Interviewer: The target is isopentenyl-diphosphate Delta-isomerase from Protostomia: MDPTQALLLQEQCISVDTNDKAVGNLSKEAAHLLGPDGQLPPLHRAFSVFLFNTKNELLMQQRSNHKVTFPGYYTNSCCSHPLHNTTPDEAEEAHHVGIRRAARRRLEIELGISPESIELSDFKILTRIIYGAPSDAKWGEHEVDYILFLRKDVPVKPNPNEVSRVVFVSLSGFQEFQGYLEKNNIPFTPWFKLILNSHLKVWWNQLDNLERIEYDPVIHSLQMQ

The starting minibinder is: NDDDSNYEYIRFSAEKLRDADDGEDPEYMLTLLLLPKNGGSIPMSYIEKREDEDESEEELARREARQLLREFGLSDDQMFKPNFELDLDLDYDR

Co-folded model of the target and the binder:
Amino acid sequence: MDPTQALLLQEQCISVDTNDKAVGNLSKEAAHLLGPDGQLPPLHRAFSVFLFNTKNELLMQQRSNHKVTFPGYYTNSCCSHPLHNTTPDEAEEAHHVGIRRAARRRLEIELGISPESIELSDFKILTRIIYGAPSDAKWGEHEVDYILFLRKDVPVKPNPNEVSRVVFVSLSGFQEFQGYLEKNNIPFTPWFKLILNSHLKVWWNQLDNLERIEYDPVIHSLQMQ
Amino acid sequence: NDDDSNYEYIRFSAEKLRDADDGEDPEYMLTLLLLPKNGGSIPMSYIEKREDEDESEEELARREARQLLREFGLSDDQMFKPNFELDLDLDYDR
């Protein structure tokens, strides 16, 4: 296991119930280990950032081969989790400021995006989903996942420990990009597939009016097929 | 020169981000930009380090460009067609 990724397994995640109520904390390792029969670990709070430039192109990343879950998979711009018991407080729920802080922190770590280029209010929070998926025989994901949109032109410098490649993909070019992935046998992450097939294209077509998209307070439980 | 690929324009860019310093290898931002004939764009970027001192920076950039072109189903000849541009910014002065 990569030494940098191994240290991250000690981070403390926020444990939640199916109503997204904080019920404790657990290490990143414990939040991602499958049980003896492939049982999903306890739910933890997480987020998925969908970063678009002003040409409405989605920044997608290919996860590095050092990642513990879904190494080498393509996904949305950034996926991670708020930390328990940190400064600044990432558990703060008023105006979702905790999630916004965590998203800004991870955008810098994974993509080299300067935090000075992003205000917390720049994130549009659209909804939450619940999903669970094994990555391999040992590791998996089980999350209450906040969906955050960000539409802004920012310089990107991917961190090779976290991200092997980044790509800006237009909606009109998305099928060509999928063809590239199929040709090279590169999969999408399970949460990206779920979001792509349920919500993403509707929201993508509304980006010029992003501020008008109403927050959907329903927590959508999505199932892999 | 006629190009029957699915792309109207292709550009590969290499920008040096760091010279060899503090025992670290030099780093480069590499970008492949594809403009499909049916619209849209696909800019793909990544960081690469030069580990082979016998390979020049220009040779590294051309090798990486060829690899990416093959991933998109394009032959090595694509780099010599009129719709292809190679843009090397290898002077680090920041």

Every structure and change in binding here is predicted, not measured.

What do I42W and Y46T, in the binder's third strand, do?

Designer: They score far below the starting design, our reference. Originally, Ile42 rests against target Glu176 and Tyr46 against target Arg165; the variant has no reliable placement. Tryptophan may be too bulky, or threonine too short.

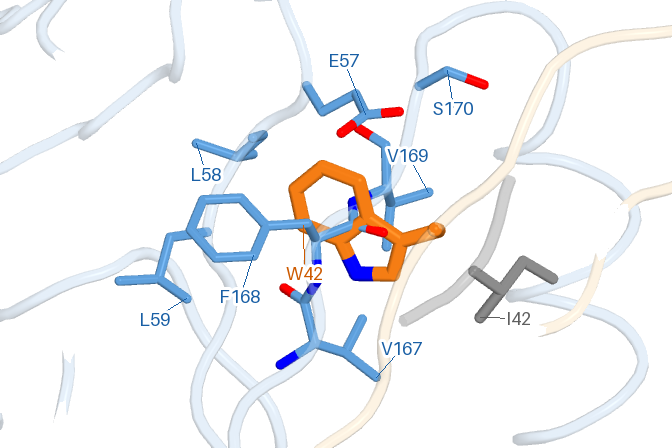
I42W overlaid on the earlier pose, with the old side chain gray, the new orange, and target residues, including Val167 and Val169, blue. These views use one predicted model apiece and draw its polar contacts as dashes; the text goes by what most predictions agree on, which may be fewer bonds.

Interviewer: And M44I with Y46R, on the same strand?

Designer: Computed binding drops sharply, and the pose becomes uncertain. Met44 normally nestles against target Arg165, Val167 and Tyr180. Isoleucine may fit there less well, while the new arginine could repel Arg165.

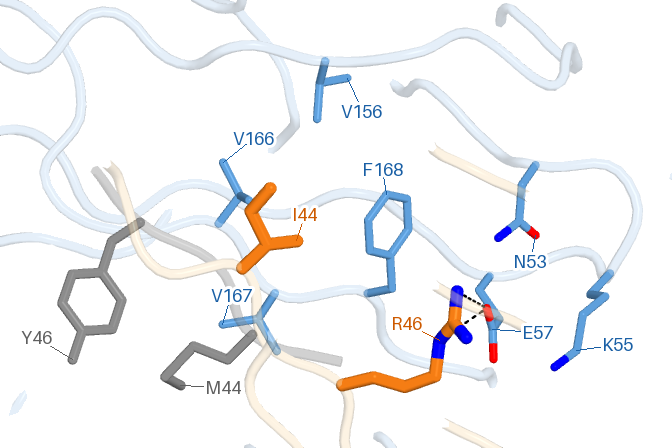
M44I and Y46R, with target Val166, Val167 and Phe168.

Interviewer: What about A20D in a loop and P36T in the second strand?

Designer: The pair is predicted to strengthen binding and becomes the reference. Position 20 makes no lasting contact, and Thr36 meets target Glu176 as proline did. Binder Asn38 and Ser41 gain hydrogen bonds to target Ser172 and Ser170, respectively, though binder Glu27 loses its salt bridge to target Lys157. Removing proline may let the nearby backbone settle, but neither edit is tested alone.

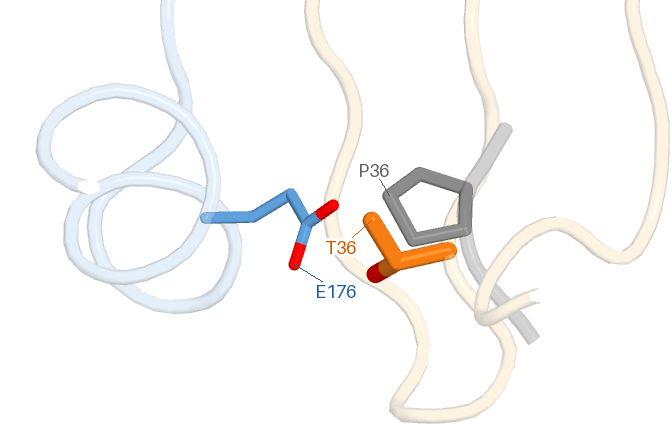
P36T beside target Glu176.

Interviewer: How do L68V in the helix and S75D in a loop fare?

Designer: They score below the reference. Leucine and valine both only graze target Arg165, and position 75 has no steady partner, so the contacts leave this unexplained.

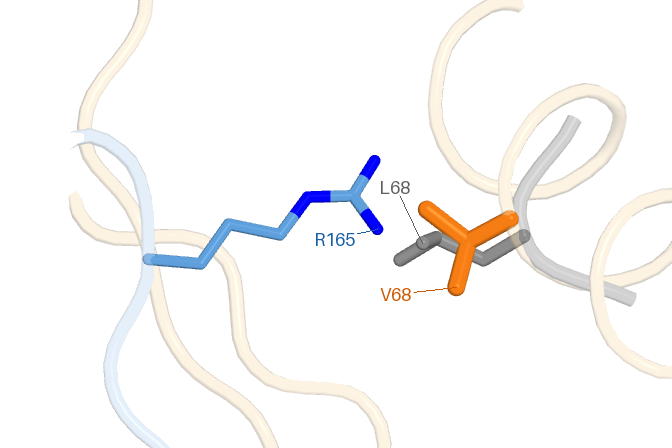
L68V near target Arg165.

Interviewer: Back on the third strand, M44Y and S45R?

Designer: The calculation strongly disfavors them, finding no dependable pose. Ser45 pairs its backbone with target Val166. Arginine there might repel nearby target Arg165, and rigid tyrosine may not fit where flexible Met44 does.

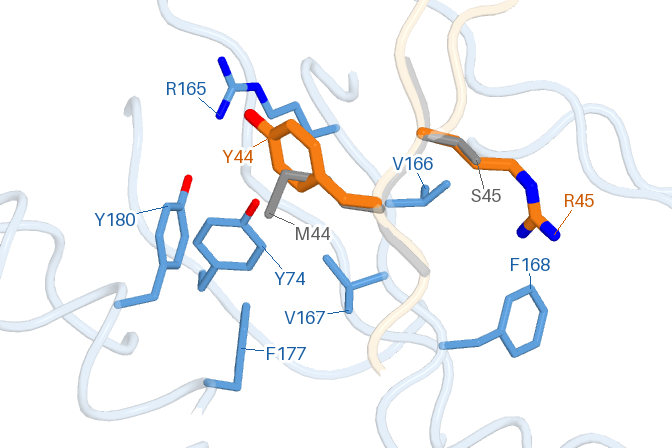
M44Y and S45R overlaid on the earlier pose, with target Arg165, Val166 and Tyr180.

Interviewer: What if M44I comes with L68F?

Designer: Computed binding goes down. Ile44 keeps methionine's partners, and Phe68 leans more fully on target Arg165, but binder Glu71 no longer lies against target Asn184. Keeping the same neighbors may not mean fitting them equally well.

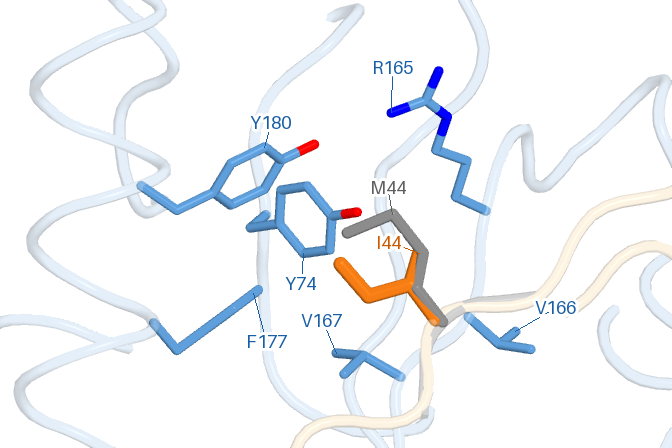
M44I among target Arg165, Val167 and Tyr180.

Interviewer: And Y7H in a loop, with M29R in the second strand?

Designer: This step scores far below the reference, with no trustworthy pose. Tyr7 ordinarily hydrogen-bonds to target Glu176, and Met29 lies against target Lys157 and Pro158. Histidine may fall short, while arginine would bring positive charge toward that lysine.

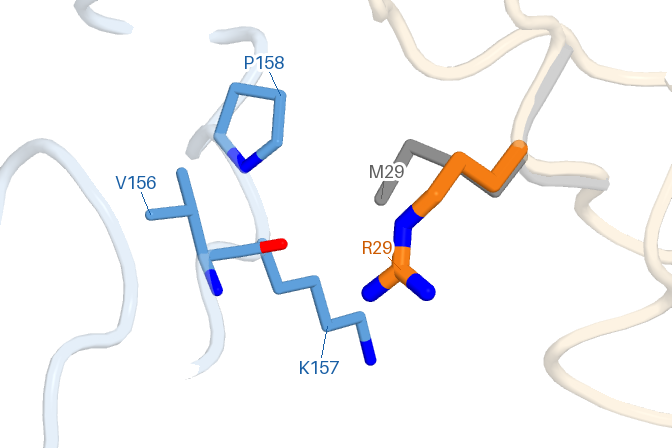
M29R overlaid on the earlier pose, with target Lys157 and Pro158.

Interviewer: What happens with the loop edit N6D plus L68F?

Designer: They are predicted to weaken binding greatly, and the placement becomes unreliable. Asn6 hydrogen-bonds to target Glu176; aspartate would replace that donor with a repelling charge. The bulkier Phe68 may contribute too.

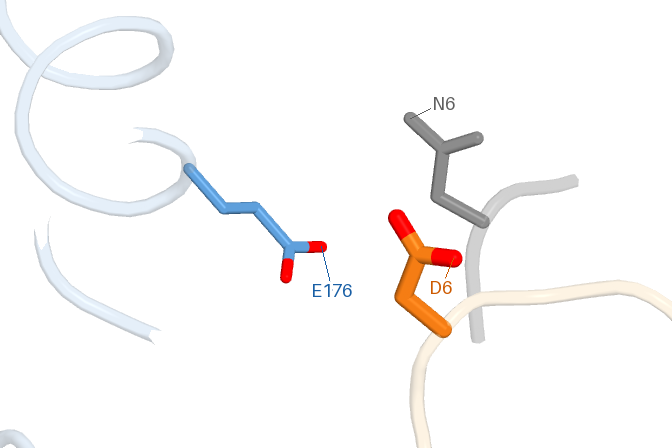
N6D with target Glu176.

Interviewer: How about changing two methionines, M29D and M44F?

Designer: Computed binding falls steeply, leaving no convincing pose. Aspartate could attract target Lys157, but sacrifices the nonpolar surface covering that residue and Pro158. Phenylalanine may crowd target Val167 and Tyr180.

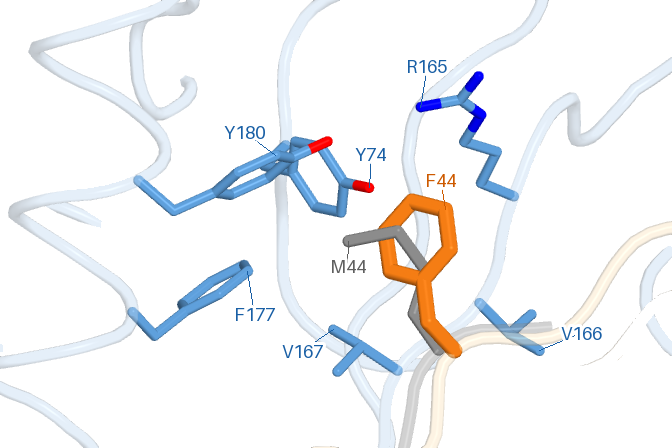
M44F with target Arg165, Val167 and Tyr180.

Interviewer: And Y46L with the helix edit F72V?

Designer: The calculation disfavors them, and the binder sits differently. Tyr46 and Phe72 lie against target Arg165 and Tyr180 in the reference; their replacements merely brush target Arg212 and Gln206. The broad aromatic faces may help hold the original orientation.

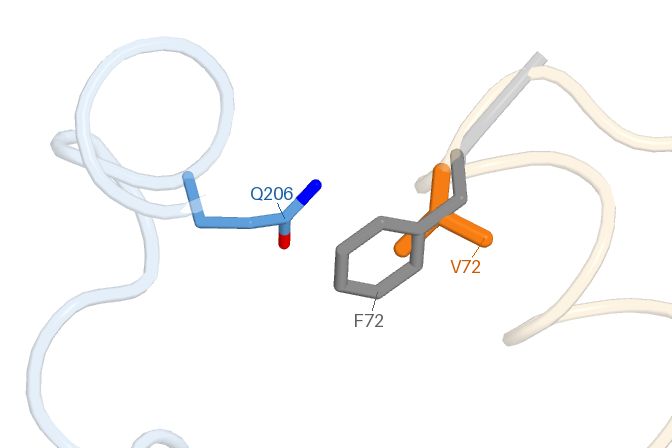
F72V near target Gln206, with the old binder overlaid on the new pose.

Interviewer: What comes of N6E and I42V?

Designer: They score far below the reference and cannot be placed with confidence. Glutamate probably repels target Glu176, Asn6's partner, while valine offers less surface than Ile42 for covering target Glu176 and Phe177.

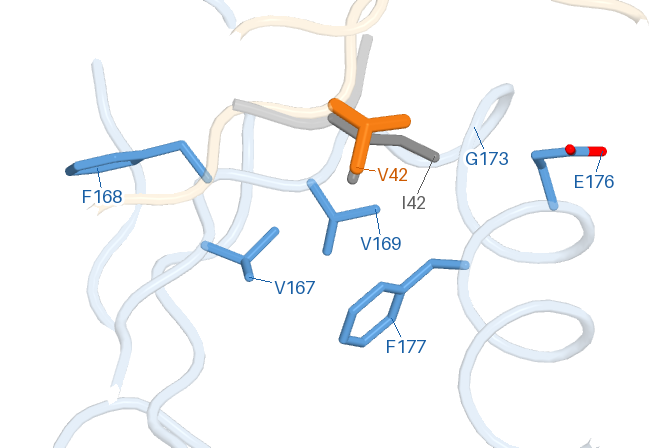
I42V overlaid on the earlier pose, with target Glu176 and Phe177.

Interviewer: S45F together with F72L?

Designer: Predicted binding is much weaker, and the pose is unresolved. A large ring at 45 might disturb the backbone pairing with target Val166, and leucine removes the aromatic face meeting target Tyr180.

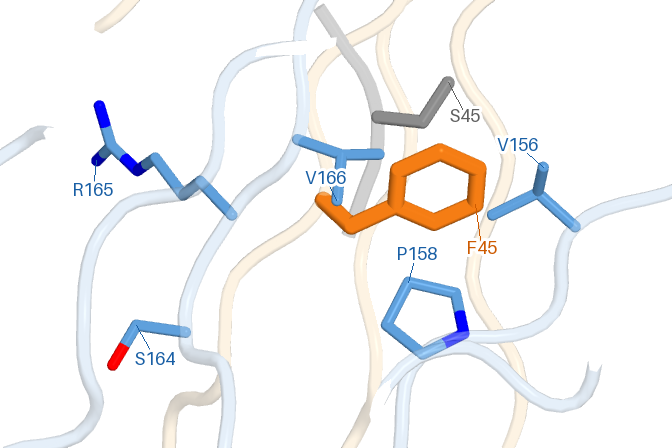
S45F with target Pro158, Arg165 and Val166.

Interviewer: What does N6D do alongside S45Q?

Designer: Computed binding goes down. Gln45 preserves the backbone bond to target Val166, but Asp6 trades the hydrogen bond to target Glu176 for a close approach of negative charges. That repulsion is a plausible cause, though glutamine may also have a cost.

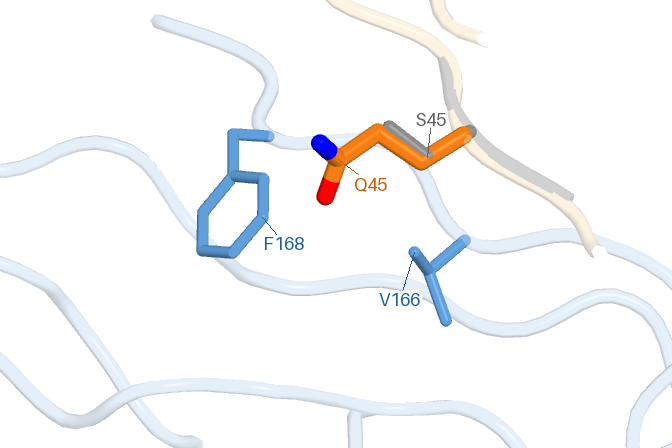
S45Q beside target Val166 and Phe168.

Interviewer: And P43E in the third strand, with K81A in a loop?

Designer: This step scores far above the reference and replaces it. Glu43 keeps proline's backbone hydrogen bond to target Phe168 but no longer nestles against that residue, and binder Glu71 loses its packing against target Asn184. Position 81 has no stable contact either way. The contacts do not explain the gain; perhaps the strand is more regular without proline, though K81A could share the credit.

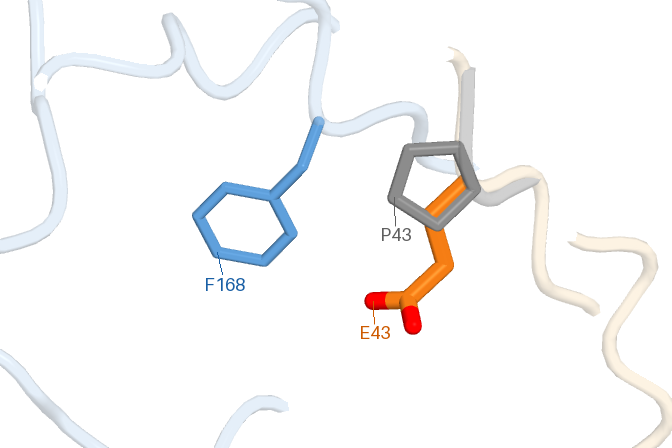
P43E beside target Phe168.

Interviewer: What about I47R on that strand and E51D in a loop?

Designer: Computed binding is essentially unchanged, so the reference stays. Ile47 touches target Lys157 and Pro158; Arg47 instead lies along target Pro158 and Pro160 and hydrogen-bonds to Pro158's backbone, possibly an even trade. Position 51 makes no steady contact.

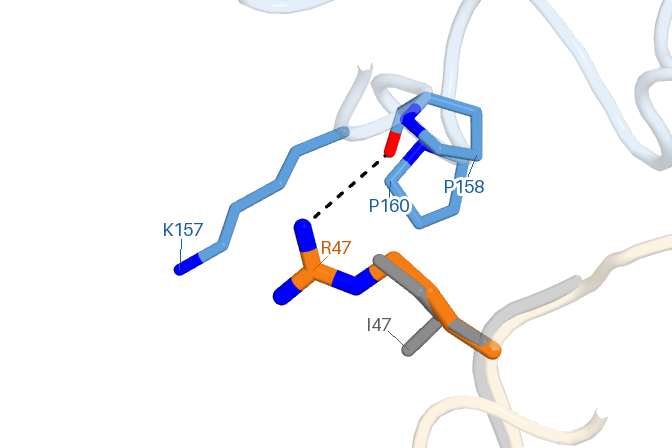
I47R with target Lys157, Pro158 and Pro160.

Interviewer: Which design comes out best overall?

Designer: The one carrying A20D, P36T, P43E and K81A, which scores far above the start and has a confidently predicted interface: NDDDSNYEYIRFSAEKLRDDDDGEDPEYMLTLLLLTKNGGSIEMSYIEKREDEDESEEELARREARQLLREFGLSDDQMFAPNFELDLDLDYDR

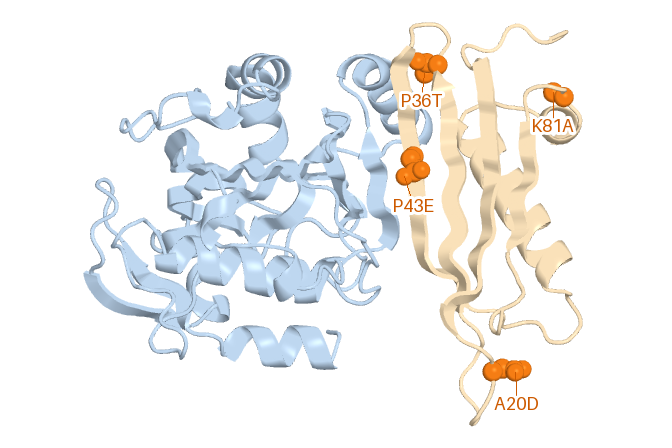
The final complex, with the target pale blue, the binder pale orange and changed side chains as orange spheres.

Interviewer: So what does this target want from a binder?

Designer: The predictions favor a strand whose backbone at 41, 43 and 45 pairs with target Ser170, Phe168 and Val166. Both favored steps remove a strand proline, each alongside another edit.

Around that strand, they favor keeping nonpolar Ile42, flexible Met44, small Ser45, and aromatic Tyr46 and Phe72 against target Arg165 and Tyr180. Binder Glu71 supplies a salt bridge to Arg165, and Met29 covers target Lys157 and Pro158, while position 47 appears to tolerate arginine. Neutral hydrogen-bond donors at 6 and 7 suit target Glu176.

Since all edits come in pairs, the cautions are inferences: avoid acids at binder position 6, charge at 29, resizing 42, branching or rings at 44, bulk at 45, and losing the rings at 46 and 72.